Lessons from an antibody Fv designed against a Streptomyces SseB family protein

Our starting design is an antibody Fv of 226 residues, and it sits with both of its chains against an SseB family protein from Streptomyces. The target sequence may represent just one domain of that protein.

Target: MPLADEVAAVHEGQPNPAALIGEFRRTSVLVPLVNDSLMSAELDGIRWIYAFTDEDALSRFAAARGSEPGTEWQYVTAAGARLLDVLIPAMDGPTGVALDAGSEQGAVFPPVAGIVPDSAAVDISNAPHGGNE

Starting design: VH: QVQLVQSGAEVKKPGSSVKVSCKASGGNFLAYWIHWVRQAPGQGLEWIGRIDPADGGTNYNQKFKGRATITADKSTSTAYMELSSLRSEDTAVYYCARAPEFSPTFLAYWGQGTLVTVSS VL: QIQLTQSPSSLSASVGDRVTITCSASSSVYYLYWYQQKPGKAPKAWIYYARFLRSGVPSRFSGSGSGTDYTLTISSLQPEDFATYYCQQYSSGLSTFGGGTKVEIK

The two are predicted to dock like this:
């Protein structure tokens, strides 16, 4: 099942988390760069790396942030599994992925057991933190 | 800091309309969905609808279809909710709420609320 | 549209008690959130994606669940936890709230 079908299932009230995570892990996504750093946002001490299914999704995100038309974005391409299993454990704090942010067709992959390795999961302890240590 | 400031309380007659404003500050206005939620006295929370300010796209709770209109003014960073054909059961506190850009369905930030009283 | 049923509708408990509030969805949901509301105040976002605490939420709060069954737990109830708690979901372009659970101290 393509990733887009599993994302649509979430938005149609028929989520299949295992299939969604599995398809994300097998899918190459675009991760924008700002000055050689991955583009992200932070809420309550959790970092959210932006990832996009294609350049159209990235362009819609950029337009919603007020980017001028025709702005070229630098990005890297990576399999979802590499983001979840390699990048996120190397980050300085709890980190998730926001796929196709700002879109009704978007999804998030939070830093929890079953999505990221246990070393990066916030729900292994009973005290999730948003960087307020 | 993200902040939402709503217009003041209103007293309306049945059959009239009300338009509540919600001025957003902090962050990029176009990046955050704005939701509207109401609460009748002694009752729970009821979702009315939402707007994506970037393209004006809206969705409404079926209960309010045809009566509620949600709009956004990019130049003033203000969202509006207009409810027409008011009835006494529309008496409620009306809240605007703003979602973070990575999660447009999470009502992370709330306005102070606007009491709308519908009485004859 | 998905209905959320909260249980109990109200409860009374002593300071220090463990309190569990449930939220049951009529079909599976992915986006499940919790809000705390005190009388006369706007709701506050409390827990997002079923389990992440907002900044400033005490660690005695936790959230769990998936699919149709979700819980909010207060491990040791404090007087300031007197409030009504609402769950919320979003799917099919629509959001719904549970009916609320009012928590009273003693």
């Amino acid at each position: 099942m393509p990733l887009a079908d599993e994302v649509a299932a979430v938005h149609e009230g028929q989520p299949n988390p295992a299939a969604l995570i599995g398809e994300f892990r097998r899918t190459s996504v675009l991760v924008p760069l700002v000055n050689d750093s991955l583009m992200s946002a932070e809420l309550d001490g959790i970092r959210w790396i932006y990832a996009f299914t294609d350049e159209d999704a990235l362009s819609r995100f950029a337009a919603a942030r007020g980017s001028e038309p025709g702005t070229e974005w630098q990005y890297v391409t990576a399999a979802g599994a590499r983001l979840l299993d390699v990048l996120i454990p190397a980050m300085d704090g709890p980190t998730g992925v926001a796929l196709d942010a700002g879109s009704e067709q978007g999804a998030v992959f939070p830093p929890v057991a079953g999505i990221v390795p246990d070393s990066a999961a916030v729900d292994i302890s009973n005290a999730p933190h948003g960087g307020n240590e | 800091q993200v902040q939402l400031v709503q217009s003041g309380a209103e007293v309306k007659k049945p059959g009239s309309s009300v338009k509540v404003s919600c001025k957003a500050s902090g962050g990029n206005f176009l990046a955050y969905w704005i939701h509207w939620v109401r609460q009748a006295p002694g009752q729970g929370l009821e979702w009315i609808g939402r707007i994506d300010p970037a393209d004006g796209g809206t969705n409404y709770n079926q209960k309010f279809k045809g009566r509620a209109t949600i709009t956004a003014d990019k130049s003033t960073s203000t969202a509006y909710m207009e409810l027409s054909s008011l009835r006494s059961e529309d008496t409620a506190v009306y809240y605007c709420a703003r979602a973070p850009e990575f999660s447009p369905t999470f009502l992370a930030y709330w306005g102070q609320g606007t009491l709308v009283t519908v009485s004859s | 549209q998905i209905q959320l049923t909260q249980s109990p509708s109200s409860l009374s408990a002593s300071v220090g008690d463990r309190v569990t509030i449930t939220c049951s969805a009529s079909s599976s949901v992915y986006y499940l959130y919790w809000y705390q509301q005190k009388p006369g105040k706007a709701p506050k976002a409390w827990i997002y994606y079923a389990r992440f605490l907002r900044s400033g939420v005490p660690s005695r709060f936790s959230g769990s669940g998936s699919g149709t069954d979700y819980t909010l737990t207060i491990s040791s109830l404090q007087p300031e936890d007197f409030a009504t708690y609402y769950c919320q979901q979003y799917s099919s372009g629509l959001s719904t709230f549970g009916g609320g659970t009012k928590v009273e101290i003693k």

All structures and binding effects here are computed by a model, not measured. Numbering runs sequentially along each chain and follows no antibody scheme. Binder residues are marked VH or VL, and unmarked residues belong to the target.

VH F102 and VL Y49 lie against a hydrophobic surface formed by the target's L43, W48 and V108. VL Y30 covers a patch around V10 and P15, and VL F52 covers another around I46 and P110. Salt bridges join VH E101 to R65, VH R50 to E104, VL R51 to D123 and VL R54 to D44. Each step makes one or more swaps in the parent sequence, meaning the best design so far, and is compared with it.

Q: VH F102 rests on L43 and W48, while VL Y30 contacts V10, P15, P17 and L20 and hydrogen bonds to the V108 backbone. What happens with VH F102Y/VL Y30R?

A: Predicted binding is sharply reduced, and the model cannot place the binder reliably. Both swaps bring more polar groups to hydrophobic surfaces, which may be costly, but we cannot separate their effects.

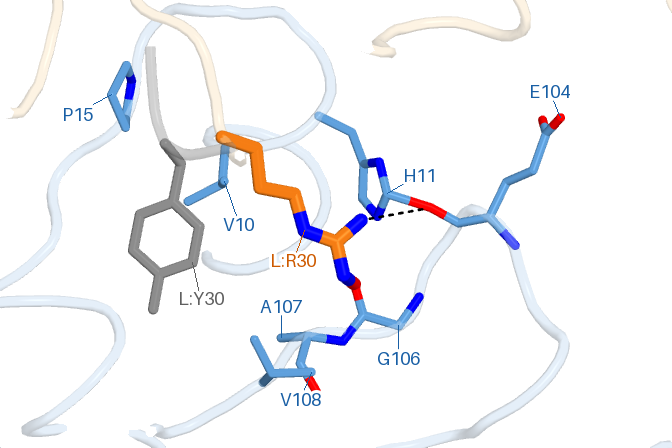
VL Y30R near target V10, P15 and V108, with the old side chain gray, the new one orange and target residues blue. In every panel, a dashed line is a polar contact in that particular model; some don't hold up in repeat predictions, and the text doesn't count them.

Q: VH L30 contacts A64, VH R50 pairs with E104, VH F102 lies on L43 and W48, and VH F106 grazes L43. How does VH L30D/R50G/F102Y/F106G fare?

A: Predicted binding is again greatly reduced, with no dependable structure. VH F102Y is common to both steps and so is a suspect, but the two glycines also remove large side chains that may support the loops.

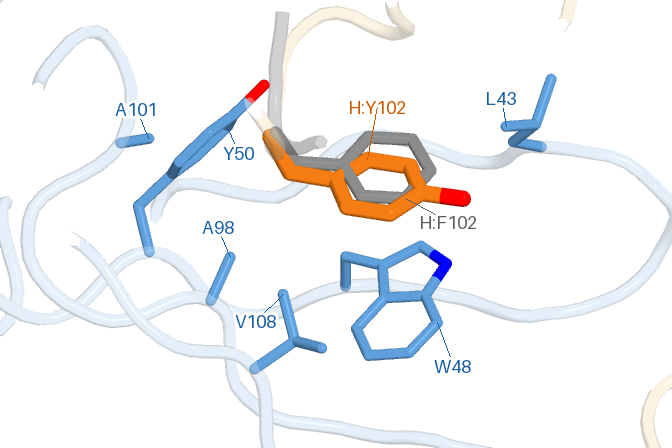
VH F102Y with target L43, W48 and Y50.

Q: In CDR-L1, VL S28 touches P15. What does VL S28Y do?

A: It leaves predicted binding essentially unchanged, so we keep the starting design. The tyrosine still meets only P15, and VL R51 loses contact with V112. The larger side chain seems to find little extra surface.

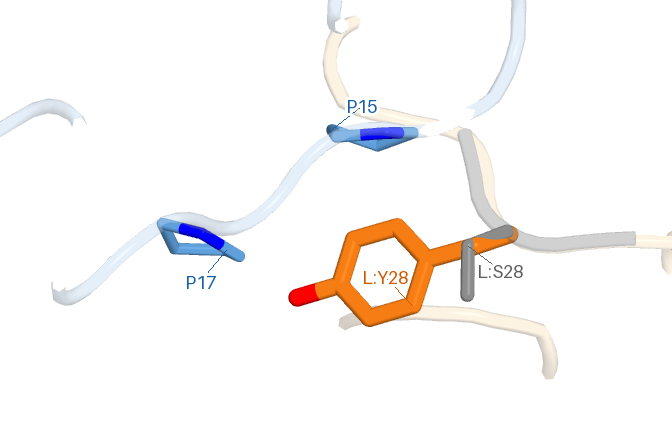
VL S28Y beside target P15 and P17.

Q: VH A108, in CDR-H3, has no consistent contact with the target. What follows from VH A108L?

A: Predicted binding is improved, and this becomes the parent sequence. Leucine reaches L43, probably extending the hydrophobic interface across a gap that alanine cannot span. Elsewhere, VH N28 gains a hydrogen bond to the A64 backbone.

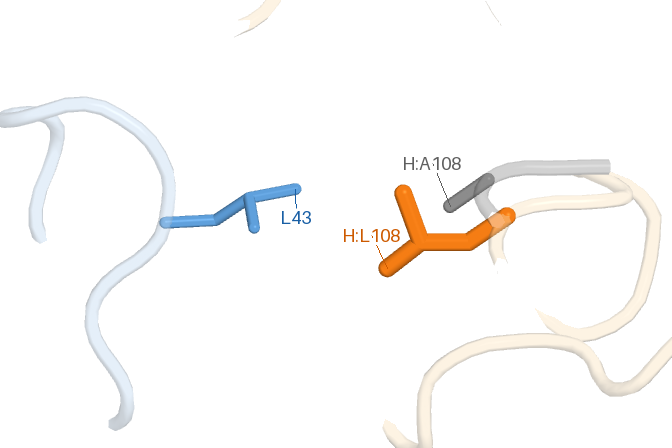
VH A108L with target L43.

Q: VL R54, in CDR-L2, lies against D44 and forms a salt bridge with it. What about VL R54S?

A: This single swap strongly reduces predicted binding, and the model no longer settles on a placement. Serine is short and neutral, so the likely cause is loss of the charge pair with D44.

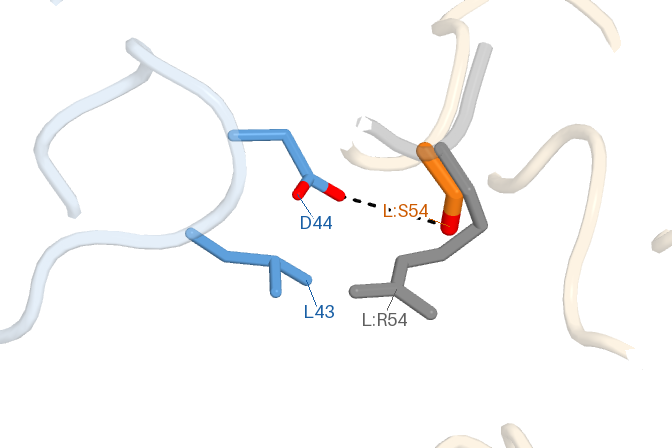
VL R54S near target L43 and D44.

Q: VH N28 hydrogen bonds to the backbone of A64 and R65, VH L30 and VH A54 skim A64, and VH L108 contacts L43. Where does VH N28D/L30F/A54K/L108I take us?

A: Predicted binding is about unchanged, and the swaps are not kept. VH K54 meets A64 and bonds to the G102 backbone, while VH D28 loses the asparagine's hydrogen bonds. VH F30 only skims A64, and VH I108 still reaches L43. Gains and losses may cancel.

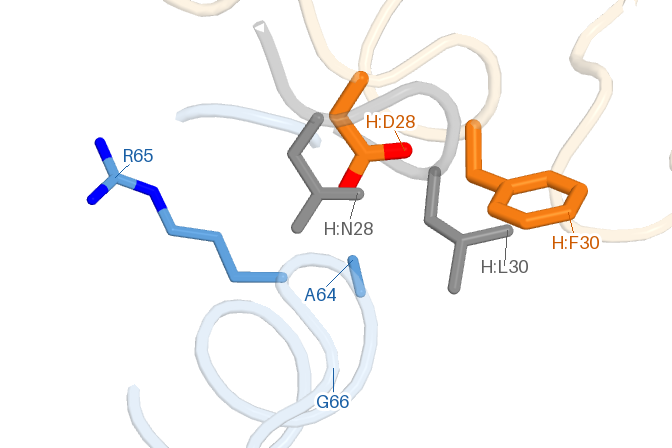
VH N28D/L30F beside target A64, R65 and G66.

Q: VL S55, in CDR-L2, hydrogen bonds to D44 through its own backbone. What do you expect from VL S55G?

A: Predicted binding is effectively unchanged, and serine stays. Glycine makes the same backbone bond, which suggests that the serine side chain contributes little.

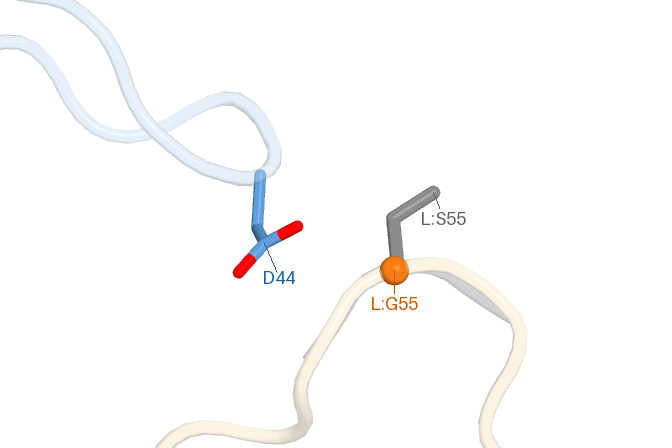
VL S55G with target D44.

Q: VH P104, in CDR-H3, brushes S103. VL Y30 now contacts V10 and L20 and bonds to the V108 backbone. What is the effect of VH P104G/VL Y30F?

A: The pair improves predicted binding, and both swaps carry forward. VL F30 gives up the hydrogen bond but covers V10, P15, P17 and L20, while VH G104 makes no lasting contact. A plain aromatic ring may suit this nonpolar patch better, though the glycine could matter through loop shape. The gain comes even as VH E101 loses its bond to Y50 and its contact with F61, and VL Y31 leaves V10.

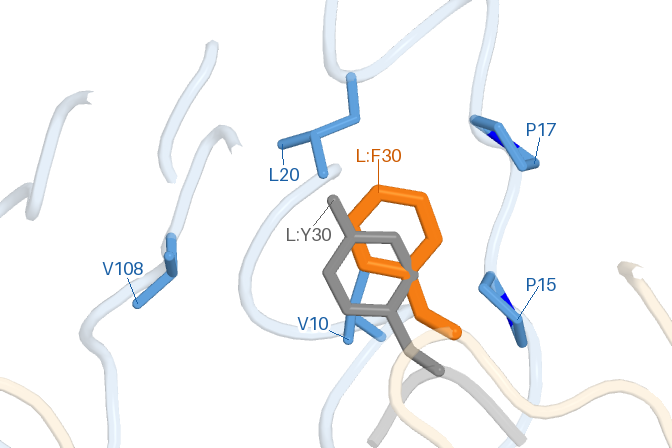
VL Y30F among target V10, P15, P17, L20 and V108.

Q: VL F52, in CDR-L2, nestles among I46, P110, P111, V112 and V122. What does adding a hydroxyl with VL F52Y do?

A: Predicted binding is reduced. Tyrosine bonds to the D44 backbone and keeps I46 and V122, but loses P110, P111 and V112. Satisfying the hydroxyl appears to draw the ring away from packing that is worth more than the new bond.

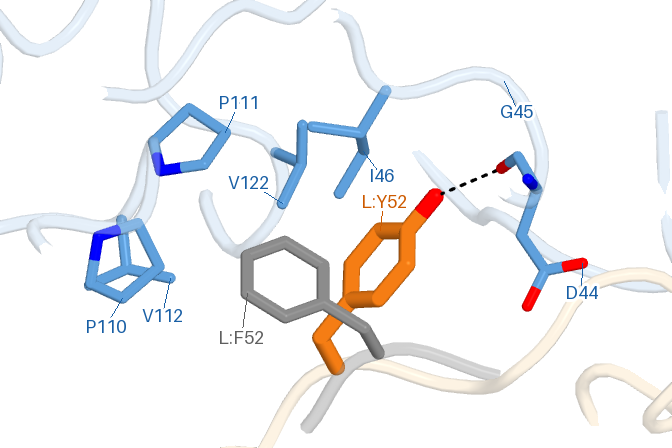
VL F52Y with target D44, I46, P110, P111, V112 and V122.

Q: VH N28 now grazes A64 and R65, and VH F102 contacts L43, W48 and Y50. VL S55 touches and bonds to D44, and VL S91 skims V10, H11 and G13. How does VH N28P/F102L with VL S55T/S91A turn out?

A: Together they reduce predicted binding. VH L102 keeps W48 and Y50 but misses L43, and VH P28 has no stable contact. VL T55 adds a hydrogen bond to D44, VL A91 stays peripheral, and VH E101 regains its bond to Y50. Thinner coverage of L43 is a plausible cause, though no swap is isolated.

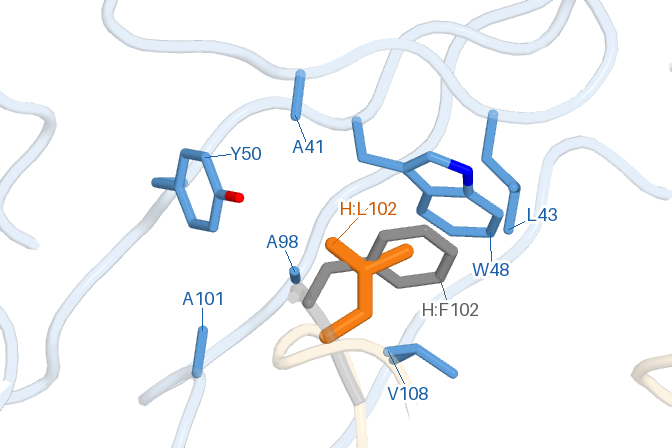
VH F102L near target L43, W48 and Y50.

Q: VH D52, in CDR-H2, makes only glancing contact with G102. What comes of VH D52N?

A: Predicted binding is improved, and the swap joins the parent sequence. Asparagine hydrogen bonds to the G102 backbone, probably because its amide can donate to a carbonyl where charged aspartate cannot. VH E101 also recovers its contacts with Y50 and F61, and VL S92 bonds to the E12 backbone.

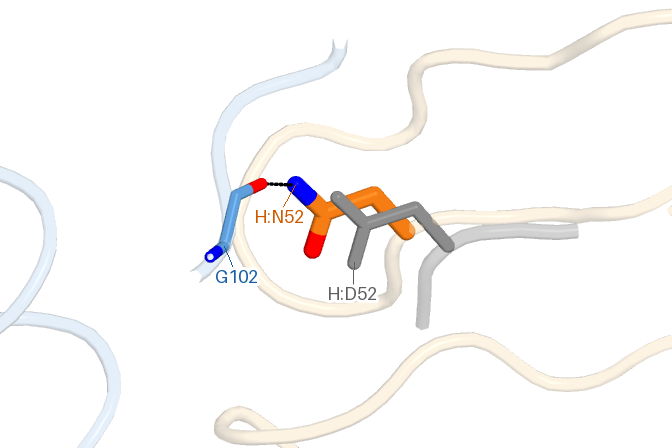
VH D52N beside target G102.

Q: VH N28 now lies against R65 and bonds to its backbone, VL V29 brushes P15, and neither VH Y32 nor VL L94 consistently meets the target. What about VH N28T/Y32R with VL V29I/L94S?

A: We see improved predicted binding, and all four are kept. VH T28 touches R65 without the hydrogen bond, VL I29 still brushes P15, and the other two gain no contacts. The contacts do not explain this gain.

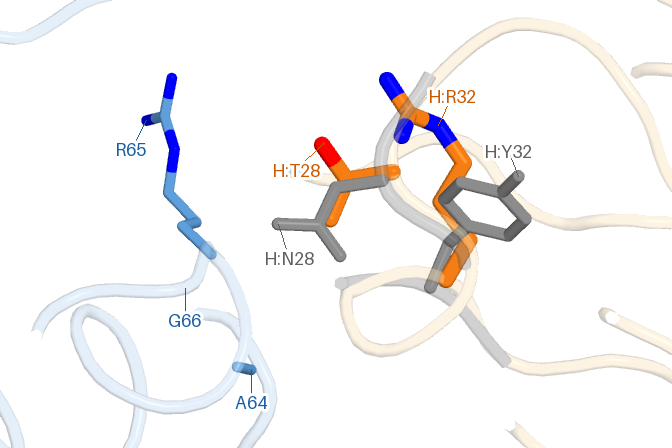
VH N28T/Y32R with target A64, R65 and G66.

Q: VH N52 bonds to the G102 backbone. VH E101, in CDR-H3, pairs with R65, bonds to Y50 and touches F61. What happens with VH N52D/E101D?

A: Predicted binding is greatly reduced. The G102 bond disappears, and VH D101 only grazes Y50, R65 and A101. Undoing the earlier asparagine swap probably accounts for part of the loss. VH D101 keeps the charge but, one methylene shorter, seems unable to reach its partners.

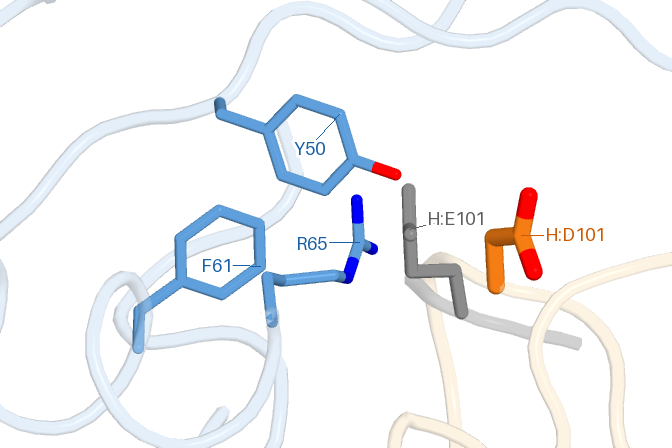
VH E101D with target Y50, F61 and R65.

Q: VL Y49, in CDR-L2, lies across W48, V108 and P110. How does VL Y49I compare?

A: Predicted binding is roughly unchanged, and the parent sequence stands. Isoleucine retains only W48, so the contacts with V108 and P110 from this position may be dispensable.

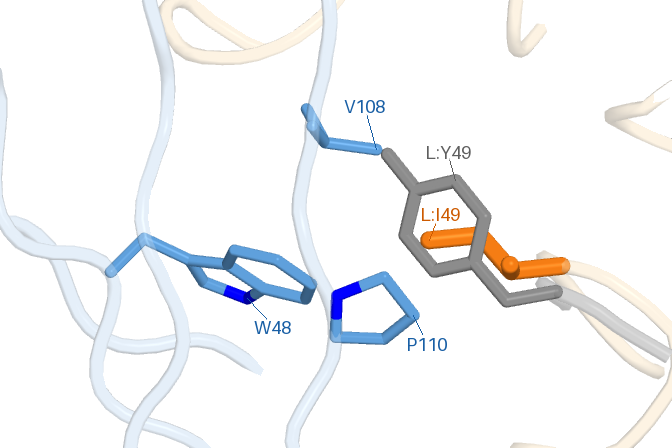
VL Y49I near target W48, V108 and P110.

Q: VH L30 touches A64 and VH F106 grazes L43. The framework residue VL Y48 contacts and hydrogen bonds to both L43 and D44, and VL F52 occupies its hydrophobic patch. What results from VH L30V/F106Y with VL Y48I/F52Y?

A: Predicted binding is steeply reduced. The two VH positions keep their contacts, but VL I48 disengages from the target, and VL Y52 again trades P110, P111 and V112 for a bond to the D44 backbone. VL F52Y was unfavorable alone, and losing the VL Y48 contacts likely adds to the cost.

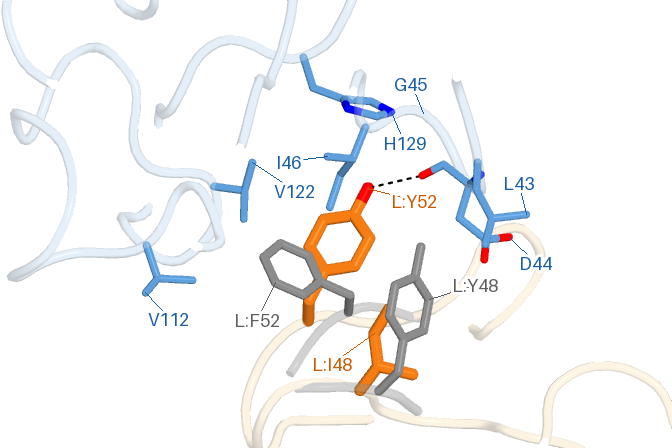
VL Y48I/F52Y with target L43, D44, I46, V112 and V122.

The best design carries VH N28T/Y32R/D52N/P104G/A108L and VL V29I/Y30F/L94S. Its predicted binding is greatly improved over the start, and its interface is modelled with confidence.

Final design: VH: QVQLVQSGAEVKKPGSSVKVSCKASGGTFLARWIHWVRQAPGQGLEWIGRINPADGGTNYNQKFKGRATITADKSTSTAYMELSSLRSEDTAVYYCARAPEFSGTFLLYWGQGTLVTVSS VL: QIQLTQSPSSLSASVGDRVTITCSASSSIFYLYWYQQKPGKAPKAWIYYARFLRSGVPSRFSGSGSGTDYTLTISSLQPEDFATYYCQQYSSGSSTFGGGTKVEIK

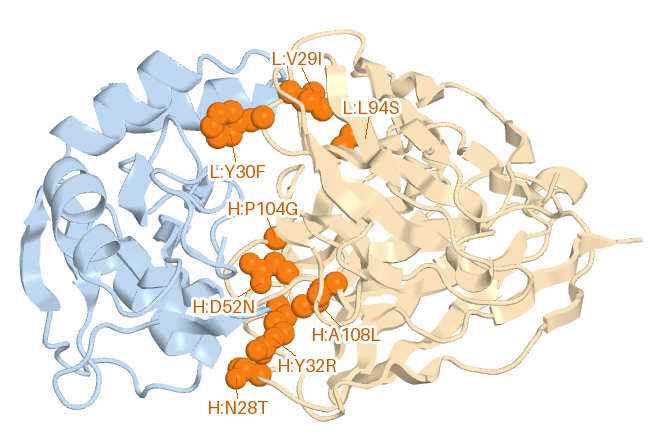
The whole final complex, with the target pale blue, the binder pale orange and side chains that differ from the start as orange spheres.

The predictions favor nonpolar side chains on this target's hydrophobic patches. The clearest cases are VL F52 among I46, P110, P111, V112 and V122, and VH L108 against L43. VL F30 over V10, P15, P17 and L20, and VH F102 over L43, W48 and Y50, fit the same pattern, though their evidence comes from combined swaps.

Around those patches, the predictions favor polar groups with suitable reach and chemistry: the positive charge of VL R54 for D44 and the amide of VH N52 for the G102 backbone. They probably also favor the full length of VH E101 for R65 and Y50, and the ring and hydroxyl of VL Y48 for L43 and D44. VL positions 28, 49 and 55 tolerate the swaps tried. The modelled results argue against shortening the salt-bridge partners, putting charge on a hydrophobic patch, or giving up a well-seated ring's packing for an extra hydrogen bond.